# Shaping a nanobody against the PilZ domain of aq_1583

The target was the PilZ domain of the uncharacterized protein aq_1583 from Aquifex aeolicus.

Target sequence: RRRTVRVEPDPANPVVVELKVDSYSIKTKAKDISETGVGVILEKDKPESAEVIDIIQKNPNSWFDLYVHLPKHGTAHAKGRVRNLSIEEEGIYIRIGFEAEYSKEDREKVRRYVFE

Starting nanobody, numbered sequentially along the chain: EVQLVESGGGVVQPGGSLRLSCAASGFTASGPIDYWYRQAAGIERELIASILPGDITSYVDSVKGRFTISRDNSENTMYLQMNSLRAEDTGLYYCARRDVFVRGNTIQIGETFLYWGQGTLVTVSS

The predicted pose of the binder on its target:
């Protein structure tokens, strides 16, 4: 059994997540982050939101690239897979789980951010 | 048996308006994603508008501000209101639906299918 700590980044010091889904590249702010994943909002007024959700529905087990820009801790790269989608006021919340074996260097960046 | 049937296409002058309808039947999904695509001659079919669960809408830049996607509360009919039409808007317009199940505010992840209508022709010509 695993326990993970989720933190919500301070809006003044956002964690920026770059999602590479097929030919789409979306930059958005993390709503939450843990050692094992990140939650983001696909904003309802952006045209790529519908396309990305469509791709996820077509290929629910697909892995895609994430670049997670951590204030003061650099950028971590990981493969991610969607775990959950939910409707929220500002758009669609997506919980993305990181690949368990992404690089030790990148895992340490995320771990340091989460536990500081 | 699922079916999507478009209607409302026709010939209109530049600057005019049309309202397209897409009647859906036989679907059991609780929160589908609905789309409008168009295809001009010699061009690949392009997505122009979509409406997601929670009635979140999206448009490509070329139609934003001129076209409005909507659907009724029963989610059996979706619409595309097209205003300020231009010659470049001429083409065959398709509605499409991806069945998606929603429980509470959660969109369920799983295999889905995209269903297409037969298309309705819009001609913008002086």
């Amino acid at each position: 059994r695993r326990r993970t700590v989720r933190v919500e980044p301070d809006p003044a010091n956002p964690v920026v997540v770059e999602l590479k889904v097929d030919s789409y590249s979306i930059k958005t702010k993390a709503k939450d982050i843990s050692e094992t994943g990140v939650g983001v909002i696909l904003e309802k007024d952006k045209p790529e939101s519908a396309e990305v959700i469509d791709i996820i529905q077509k290929n629910p087990n697909s892995w895609f690239d994430l670049y997670v820009h951590l204030p003061k801790h650099g950028t971590a790269h990981a493969k991610g897979r969607v775990r959950n989608l939910s409707i929220e006021e500002e758009g669609i919340y997506i919980r993305i789980g990181f690949e368990a074996e992404y690089s030790k260097e990148d895992r340490e960046k995320v771990r340091r951010y989460v536990f500081e | 048996e699922v079916q999507l049937v478009e209607s409302g296409g026709g010939v209109v002058q530049p600057g005019g308006s049309l309202r397209l309808s897409c009647a859906a039947s036989g679907f059991t999904a609780s929160g589908p994603i609905d789309y409008w695509y168009r295809q001009a001659a010699g061009i690949e079919r392009e997505l122009i508008a979509s409406i997601l669960p929670g009635d979140i809408t999206s448009y490509v830049d070329s139609v934003k501000g001129r076209f409005t996607i909507s659907r009724d509360n029963s989610e059996n009919t979706m619409y595309l209101q097209m205003n300020s039409l231009r010659a470049e808007d001429t083409g065959l317009y398709y509605c499409a639906r991806r069945d998606v199940f929603v429980r509470g505010n959660t969109i369920q992840i799983g295999e889905t299918f995209l269903y297409w209508g037969q298309g309705t022709l819009v001609t913008v010509s002086s």

All structures and effects on binding were computed, so they are plausible estimates rather than measurements.

## The binder's three CDR loops

When A29Y, P32H and Q108P were put into the binder, predicted affinity fell sharply. Binder Ala29 and Pro32 had made no lasting target contact, and Gln108 had only grazed target Gln57. The variant could not be placed reliably, and these sparse contacts did not explain why. The starting design remained the baseline.

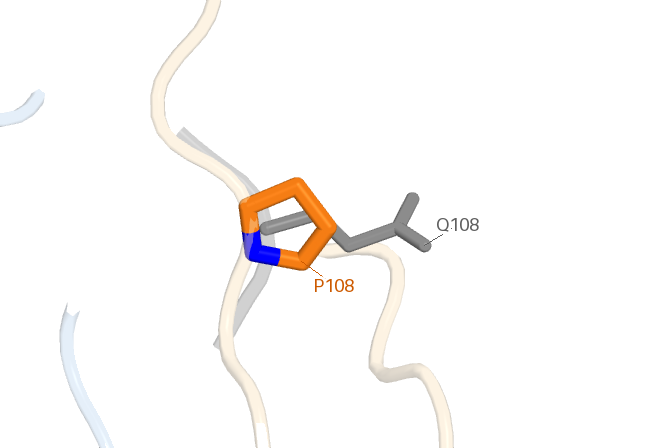
Q108P, with the old side chain gray and the new one orange; target residues, otherwise blue, are too distant to appear. Throughout, dashed lines are the polar contacts of just the one model drawn; the text follows the consensus of the predictions, so the two can differ.

Together, L52M, P53W and T112Y left the modelled complex about as stable as before. In a shifted pose, binder Met52 traded target Ile92 for Asp54, and the larger Trp53 reached beyond target Ile87 to Ile53, Gln57 and Ile92. However, Tyr112 lost threonine's hydrogen bond to the target Gln57 backbone, and binder Arg98 lost its salt bridge to Asp54. Gains and losses may have cancelled, and the baseline stood.

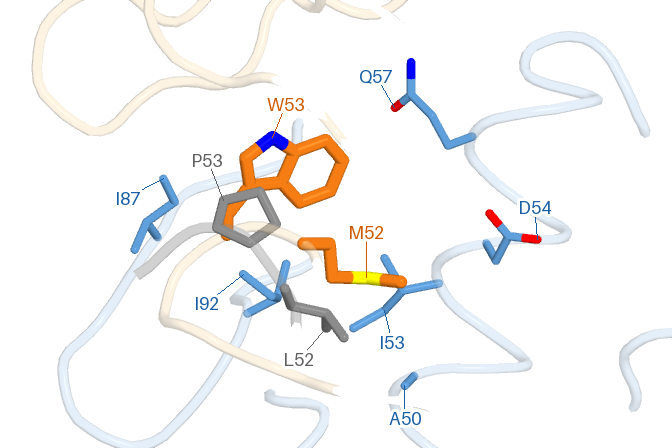
L52M and P53W with target Ala50, Ile53, Asp54, Gln57, Ile87 and Ile92.

The predicted grip of the P53M, E111M variant loosened. Binder Pro53 had rested against target Ile87, while Glu111 had skimmed target Gln57 and Pro60. Removing proline may have relaxed CDR2, but no dependable pose emerged to check this, and neither replacement was kept.

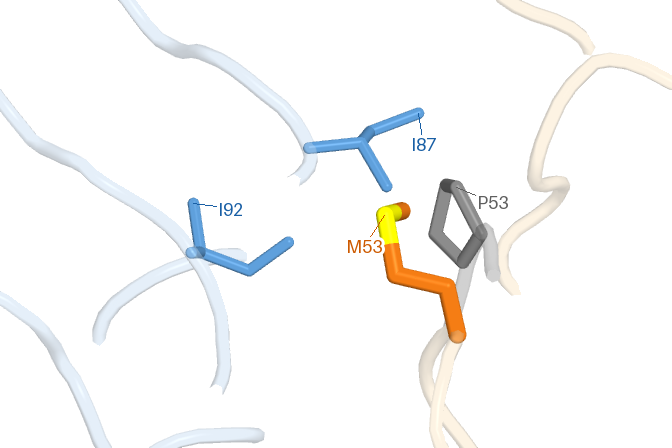
P53M with target Ile87 and Ile92.

## CDR2 and CDR3 along the target's strands and loops

With I56F and I109L in the binder, predicted affinity rose greatly. Phe56 kept isoleucine's contacts with target Lys44, Gly91 and Ile92 and added Ile87, plausibly because its ring covered more of this largely nonpolar patch. Leu109 still lay against target Pro60, Val82 and Leu85 but exchanged Asn84 for Gln57. Binder Val102 also reached Ile87, and Gly110 formed a backbone hydrogen bond with Gln57. The pair shared the credit and entered the baseline.

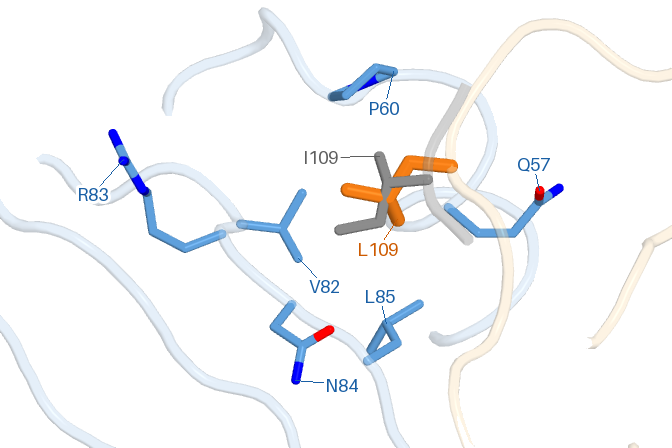
I109L with target Gln57, Pro60 and Val82 through Leu85.

The combination of S58A, N105G and T106Q slightly stabilized the modelled complex. Binder Ala58 nestled against target Asp45, Lys46 and Pro47, where serine had met only Lys46. Gly105 gave up a side-chain hydrogen bond but preserved backbone pairing with target Ile87. The longer Gln106 hydrogen-bonded to target Ser86, which threonine had hardly reached. All three were carried forward, their separate contributions unknown.

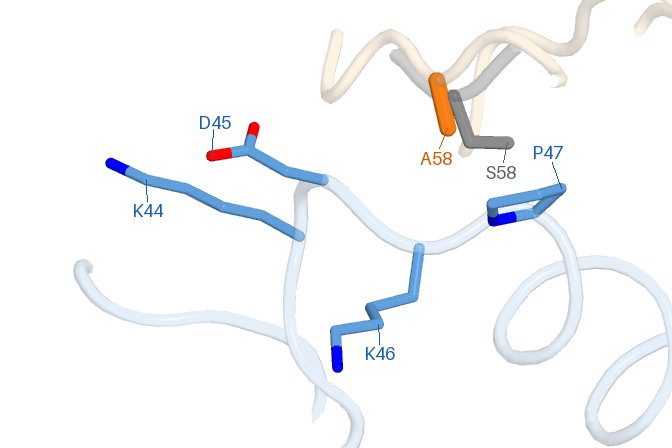
S58A with target Lys44, Asp45, Lys46 and Pro47.

The computed grip of the P32N, Q108I variant loosened markedly. Binder position 32 still had no stable contact, and Ile108 lost the backbone hydrogen bond to target Gln57. Farther away, binder Tyr35 lost its bond to target Asp54, and Phe56 left target Ile87, suggesting a disturbance across the interface. The variant was set aside.

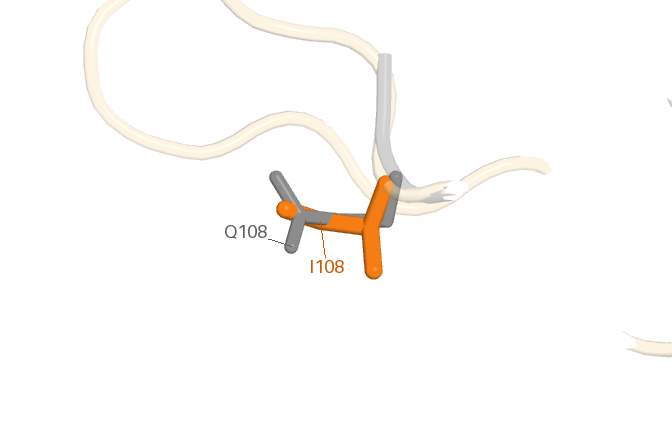
Q108I, with no target residue near enough to be drawn.

When Q106V and L109I were introduced, predicted affinity held. Binder Val106 could not make glutamine's hydrogen bond to target Ser86, while Ile109 retained leucine's contacts and added target Asn84. The Ser86 bond therefore seemed dispensable, unless new contacts compensated for it. The baseline was unchanged.

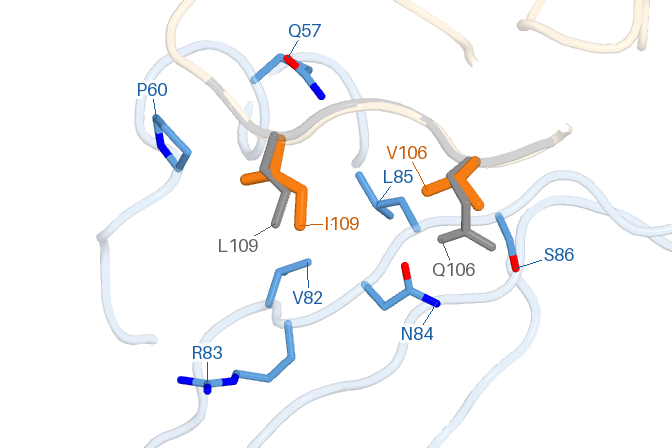
L109I and Q106V with target Gln57, Pro60 and Val82 through Ser86.

## The surface around target Ile87 and Ile92

Pairing F56I with Q106T strongly destabilized the predicted complex, leaving no trustworthy pose. Both restored starting residues, removing the binder's ring beside target Ile87 and its amide beside Ser86. Since the Ser86 bond had just appeared expendable, the ring was the likelier loss. Neither replacement was retained.

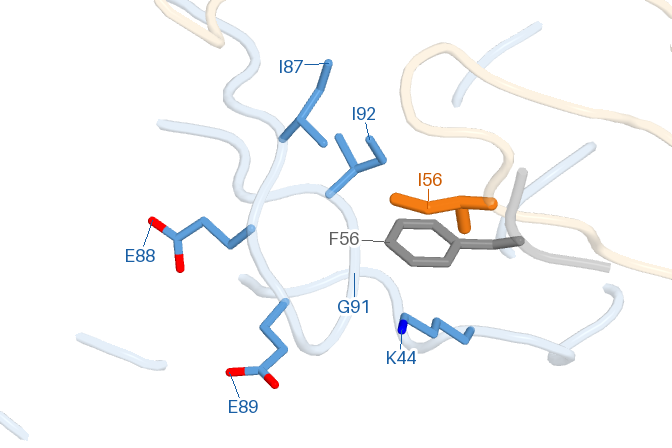
F56I with target Lys44, Ile87, Gly91 and Ile92.

The modelled grip of the P53M, F56I, T112S variant weakened severely. Binder Pro53 and Phe56 had both leaned on target Ile87, and Thr112 had bonded to the target Gln57 backbone. Altering both CDR2 residues may have undermined the packing, but the new geometry was uncertain. The baseline stayed.

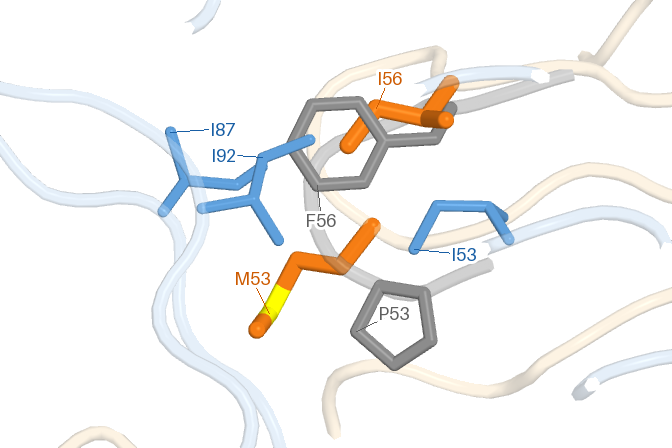
F56I and P53M with target Ile53, Ile87 and Ile92, the old binder laid onto the new pose.

Putting F56I and L109I into the binder sent predicted affinity far down, with no credible placement. This undid the pair adopted earlier. Ile109 had been tolerated against target Pro60, Val82 and Leu85 while binder Phe56 was present, so suspicion again fell on F56I. Phe56 and Leu109 were retained.

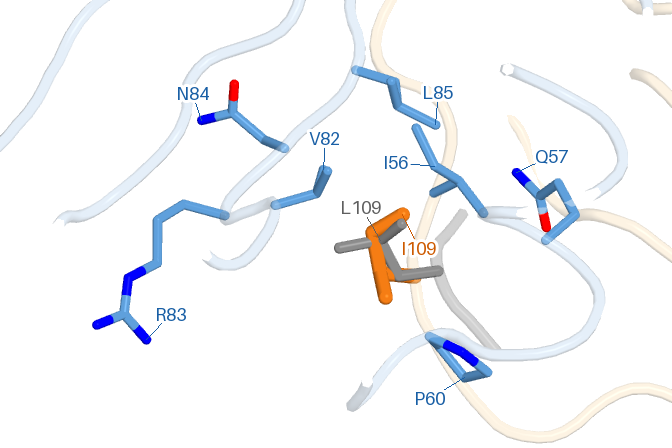
L109I with target Ile56, Gln57, Pro60 and Val82 through Leu85.

The computed outcome of F56R with Q106N was a much less stable complex, and both were discarded. Arginine would bring positive charge near target Lys44 and the nonpolar Ile87 and Ile92, while the shorter asparagine might miss target Ser86. Without a reliable pose, both explanations remained inferences.

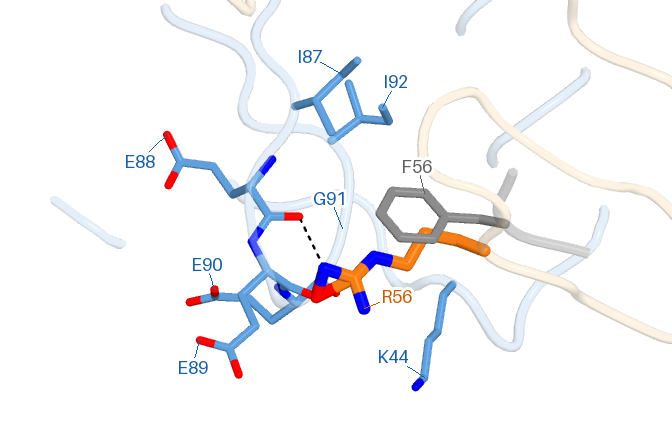
F56R with target Lys44 and Ile87 through Ile92.

The predicted grip of the F56I, A58S variant slackened greatly, and its position was unresolved. Binder Phe56 and Ala58 had together covered the target stretch from Lys44 to Pro47, which a smaller residue at 56 and a more polar one at 58 perhaps fitted less well. The baseline stood.

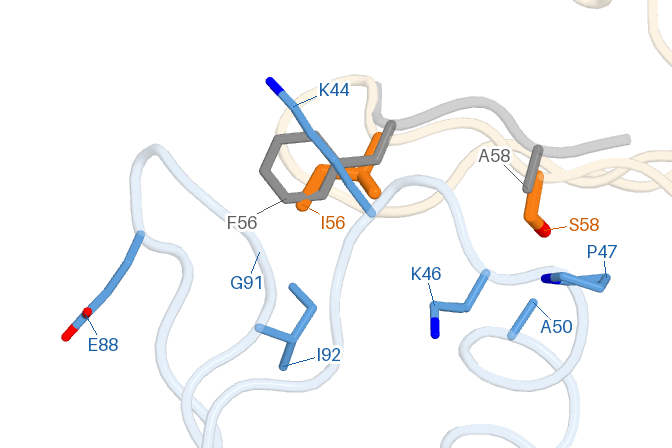
F56I and A58S with target Lys44, Lys46, Pro47, Gly91 and Ile92.

## CDR3 beside target Gln57

When V100Q and Q108I went into the binder, predicted affinity rose. Val100 had merely pressed against target Gln57, whereas the Gln100 amide hydrogen-bonded to it. Ile108 kept its backbone bond to Gln57 and binder Gly110 gained one, although the Thr112 side chain lost its bond. Both replacements joined the baseline. The earlier setback involving Q108I thus probably reflected P32N, or a dependence of Ile108 on Gln100.

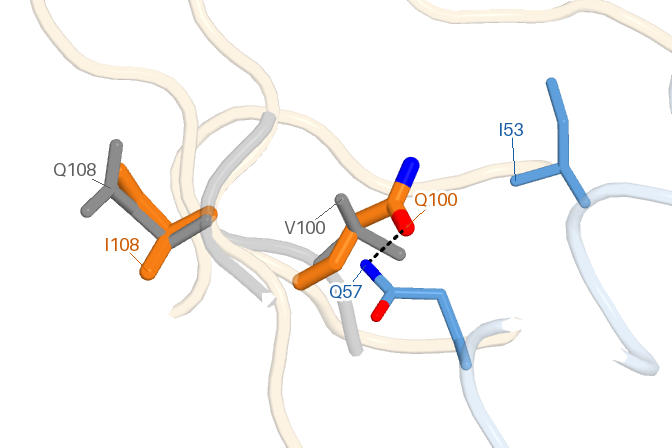
V100Q and Q108I with target Ile53 and Gln57.

## CDR2 and the rim of the interface

Combining P32N, F56I and A58S heavily destabilized the modelled complex, which had no well-defined arrangement. The two CDR2 replacements, facing target Lys44 through Pro47, had already fared badly together, so little could be learned about binder Asn32. None was carried forward.

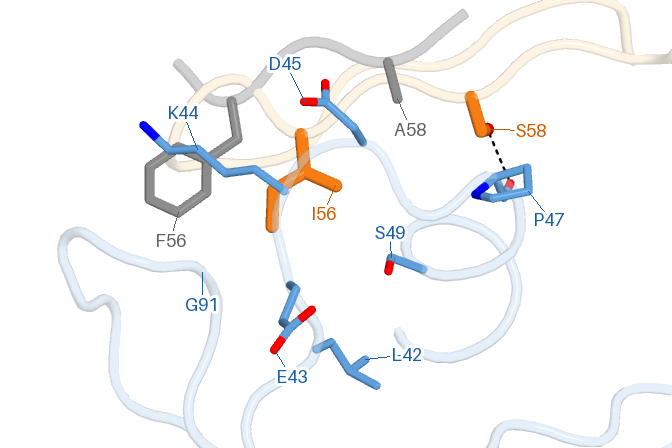
F56I and A58S with target Lys44, Asp45, Pro47, Ser49 and Gly91.

The expected grip of the G54V, L114H variant loosened drastically. Binder Gly54 had only brushed target Ile87, as Leu114 had target Asp54, so the contacts offered little explanation, and no firm pose was found. Valine may have strained a turn suited to glycine, though histidine could also have been responsible. Both were dropped.

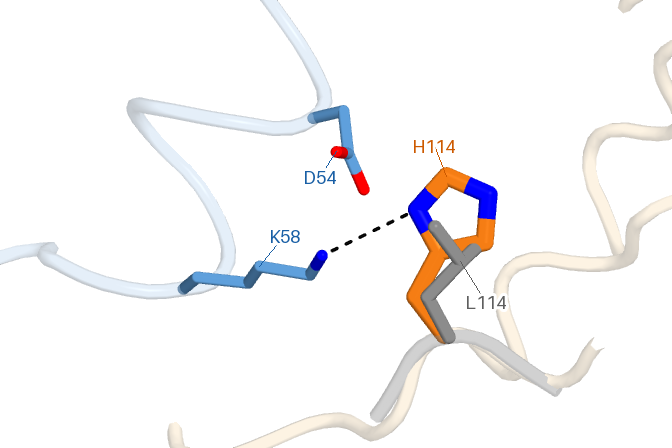
L114H with target Asp54 and Lys58.

Once P53L and F56I were introduced, predicted affinity fell steeply and the binder's placement became uncertain. Its rigid proline and aromatic ring had both met target Ile87, and branched aliphatic replacements apparently could not reproduce that fit despite being hydrophobic. The baseline remained.

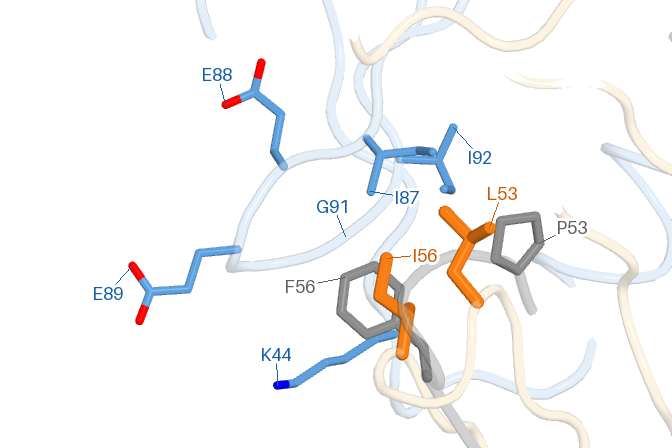
F56I and P53L with target Lys44, Ile87, Gly91 and Ile92.

Together, G54E and F56I left the computed complex far less stable, without a convincing pose. Besides the loss of the binder's ring, Glu54 might have restricted the loop or been repelled by target Glu88 through Glu90. Neither replacement was adopted.

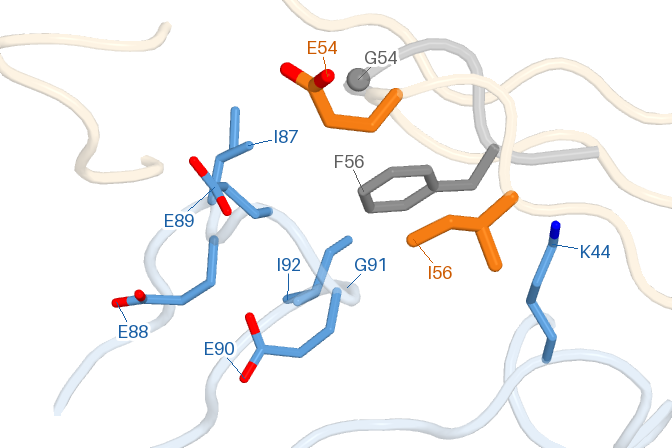
F56I and G54E with target Lys44 and Ile87 through Ile92.

## The interface as a whole

The best design carried I56F, S58A, V100Q, N105G, T106Q, Q108I and I109L. It was predicted to bind far better than the start, with moderate confidence in its interface.

Final sequence: EVQLVESGGGVVQPGGSLRLSCAASGFTASGPIDYWYRQAAGIERELIASILPGDFTAYVDSVKGRFTISRDNSENTMYLQMNSLRAEDTGLYYCARRDQFVRGGQIILGETFLYWGQGTLVTVSS

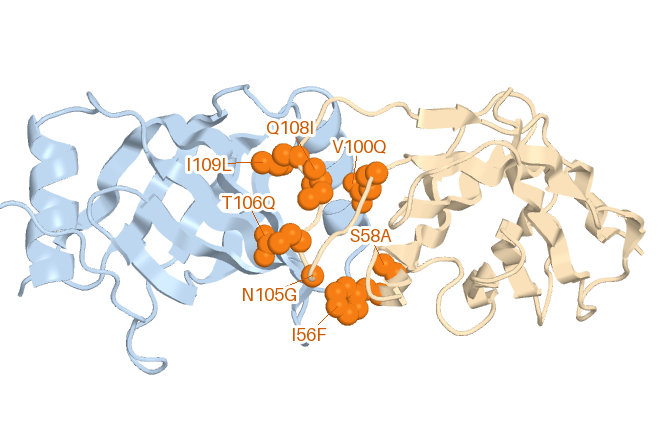
The final complex, with the target pale blue, the binder pale orange and side chains differing from the start as orange spheres.

The predictions favored nonpolar cover for the target's strands. Binder Phe56, Pro53, Val102 and Ile107 gathered around target Ile87, and leucine or isoleucine at 109 met target Pro60, Val82 and Leu85. The backbones of binder Gly105 and Ile107 paired with target Ile87 and Leu85, while a small Ala58 fitted against target Asp45 through Pro47.

Along the target helix, they favored polar partners for the polar residues: binder Tyr35 and Arg98 for Asp54, and Gln100 with the CDR3 backbone for Gln57. Nonpolar binder Ile33 and Leu52 covered target Ile53.

Above all, the predictions argued against exchanging binder Phe56 for isoleucine or arginine. They also counselled caution at Pro32 and Gly54, and with methionine or leucine at 53, although a variant with tryptophan there held level. Because every replacement came with others, these preferences remained inferences.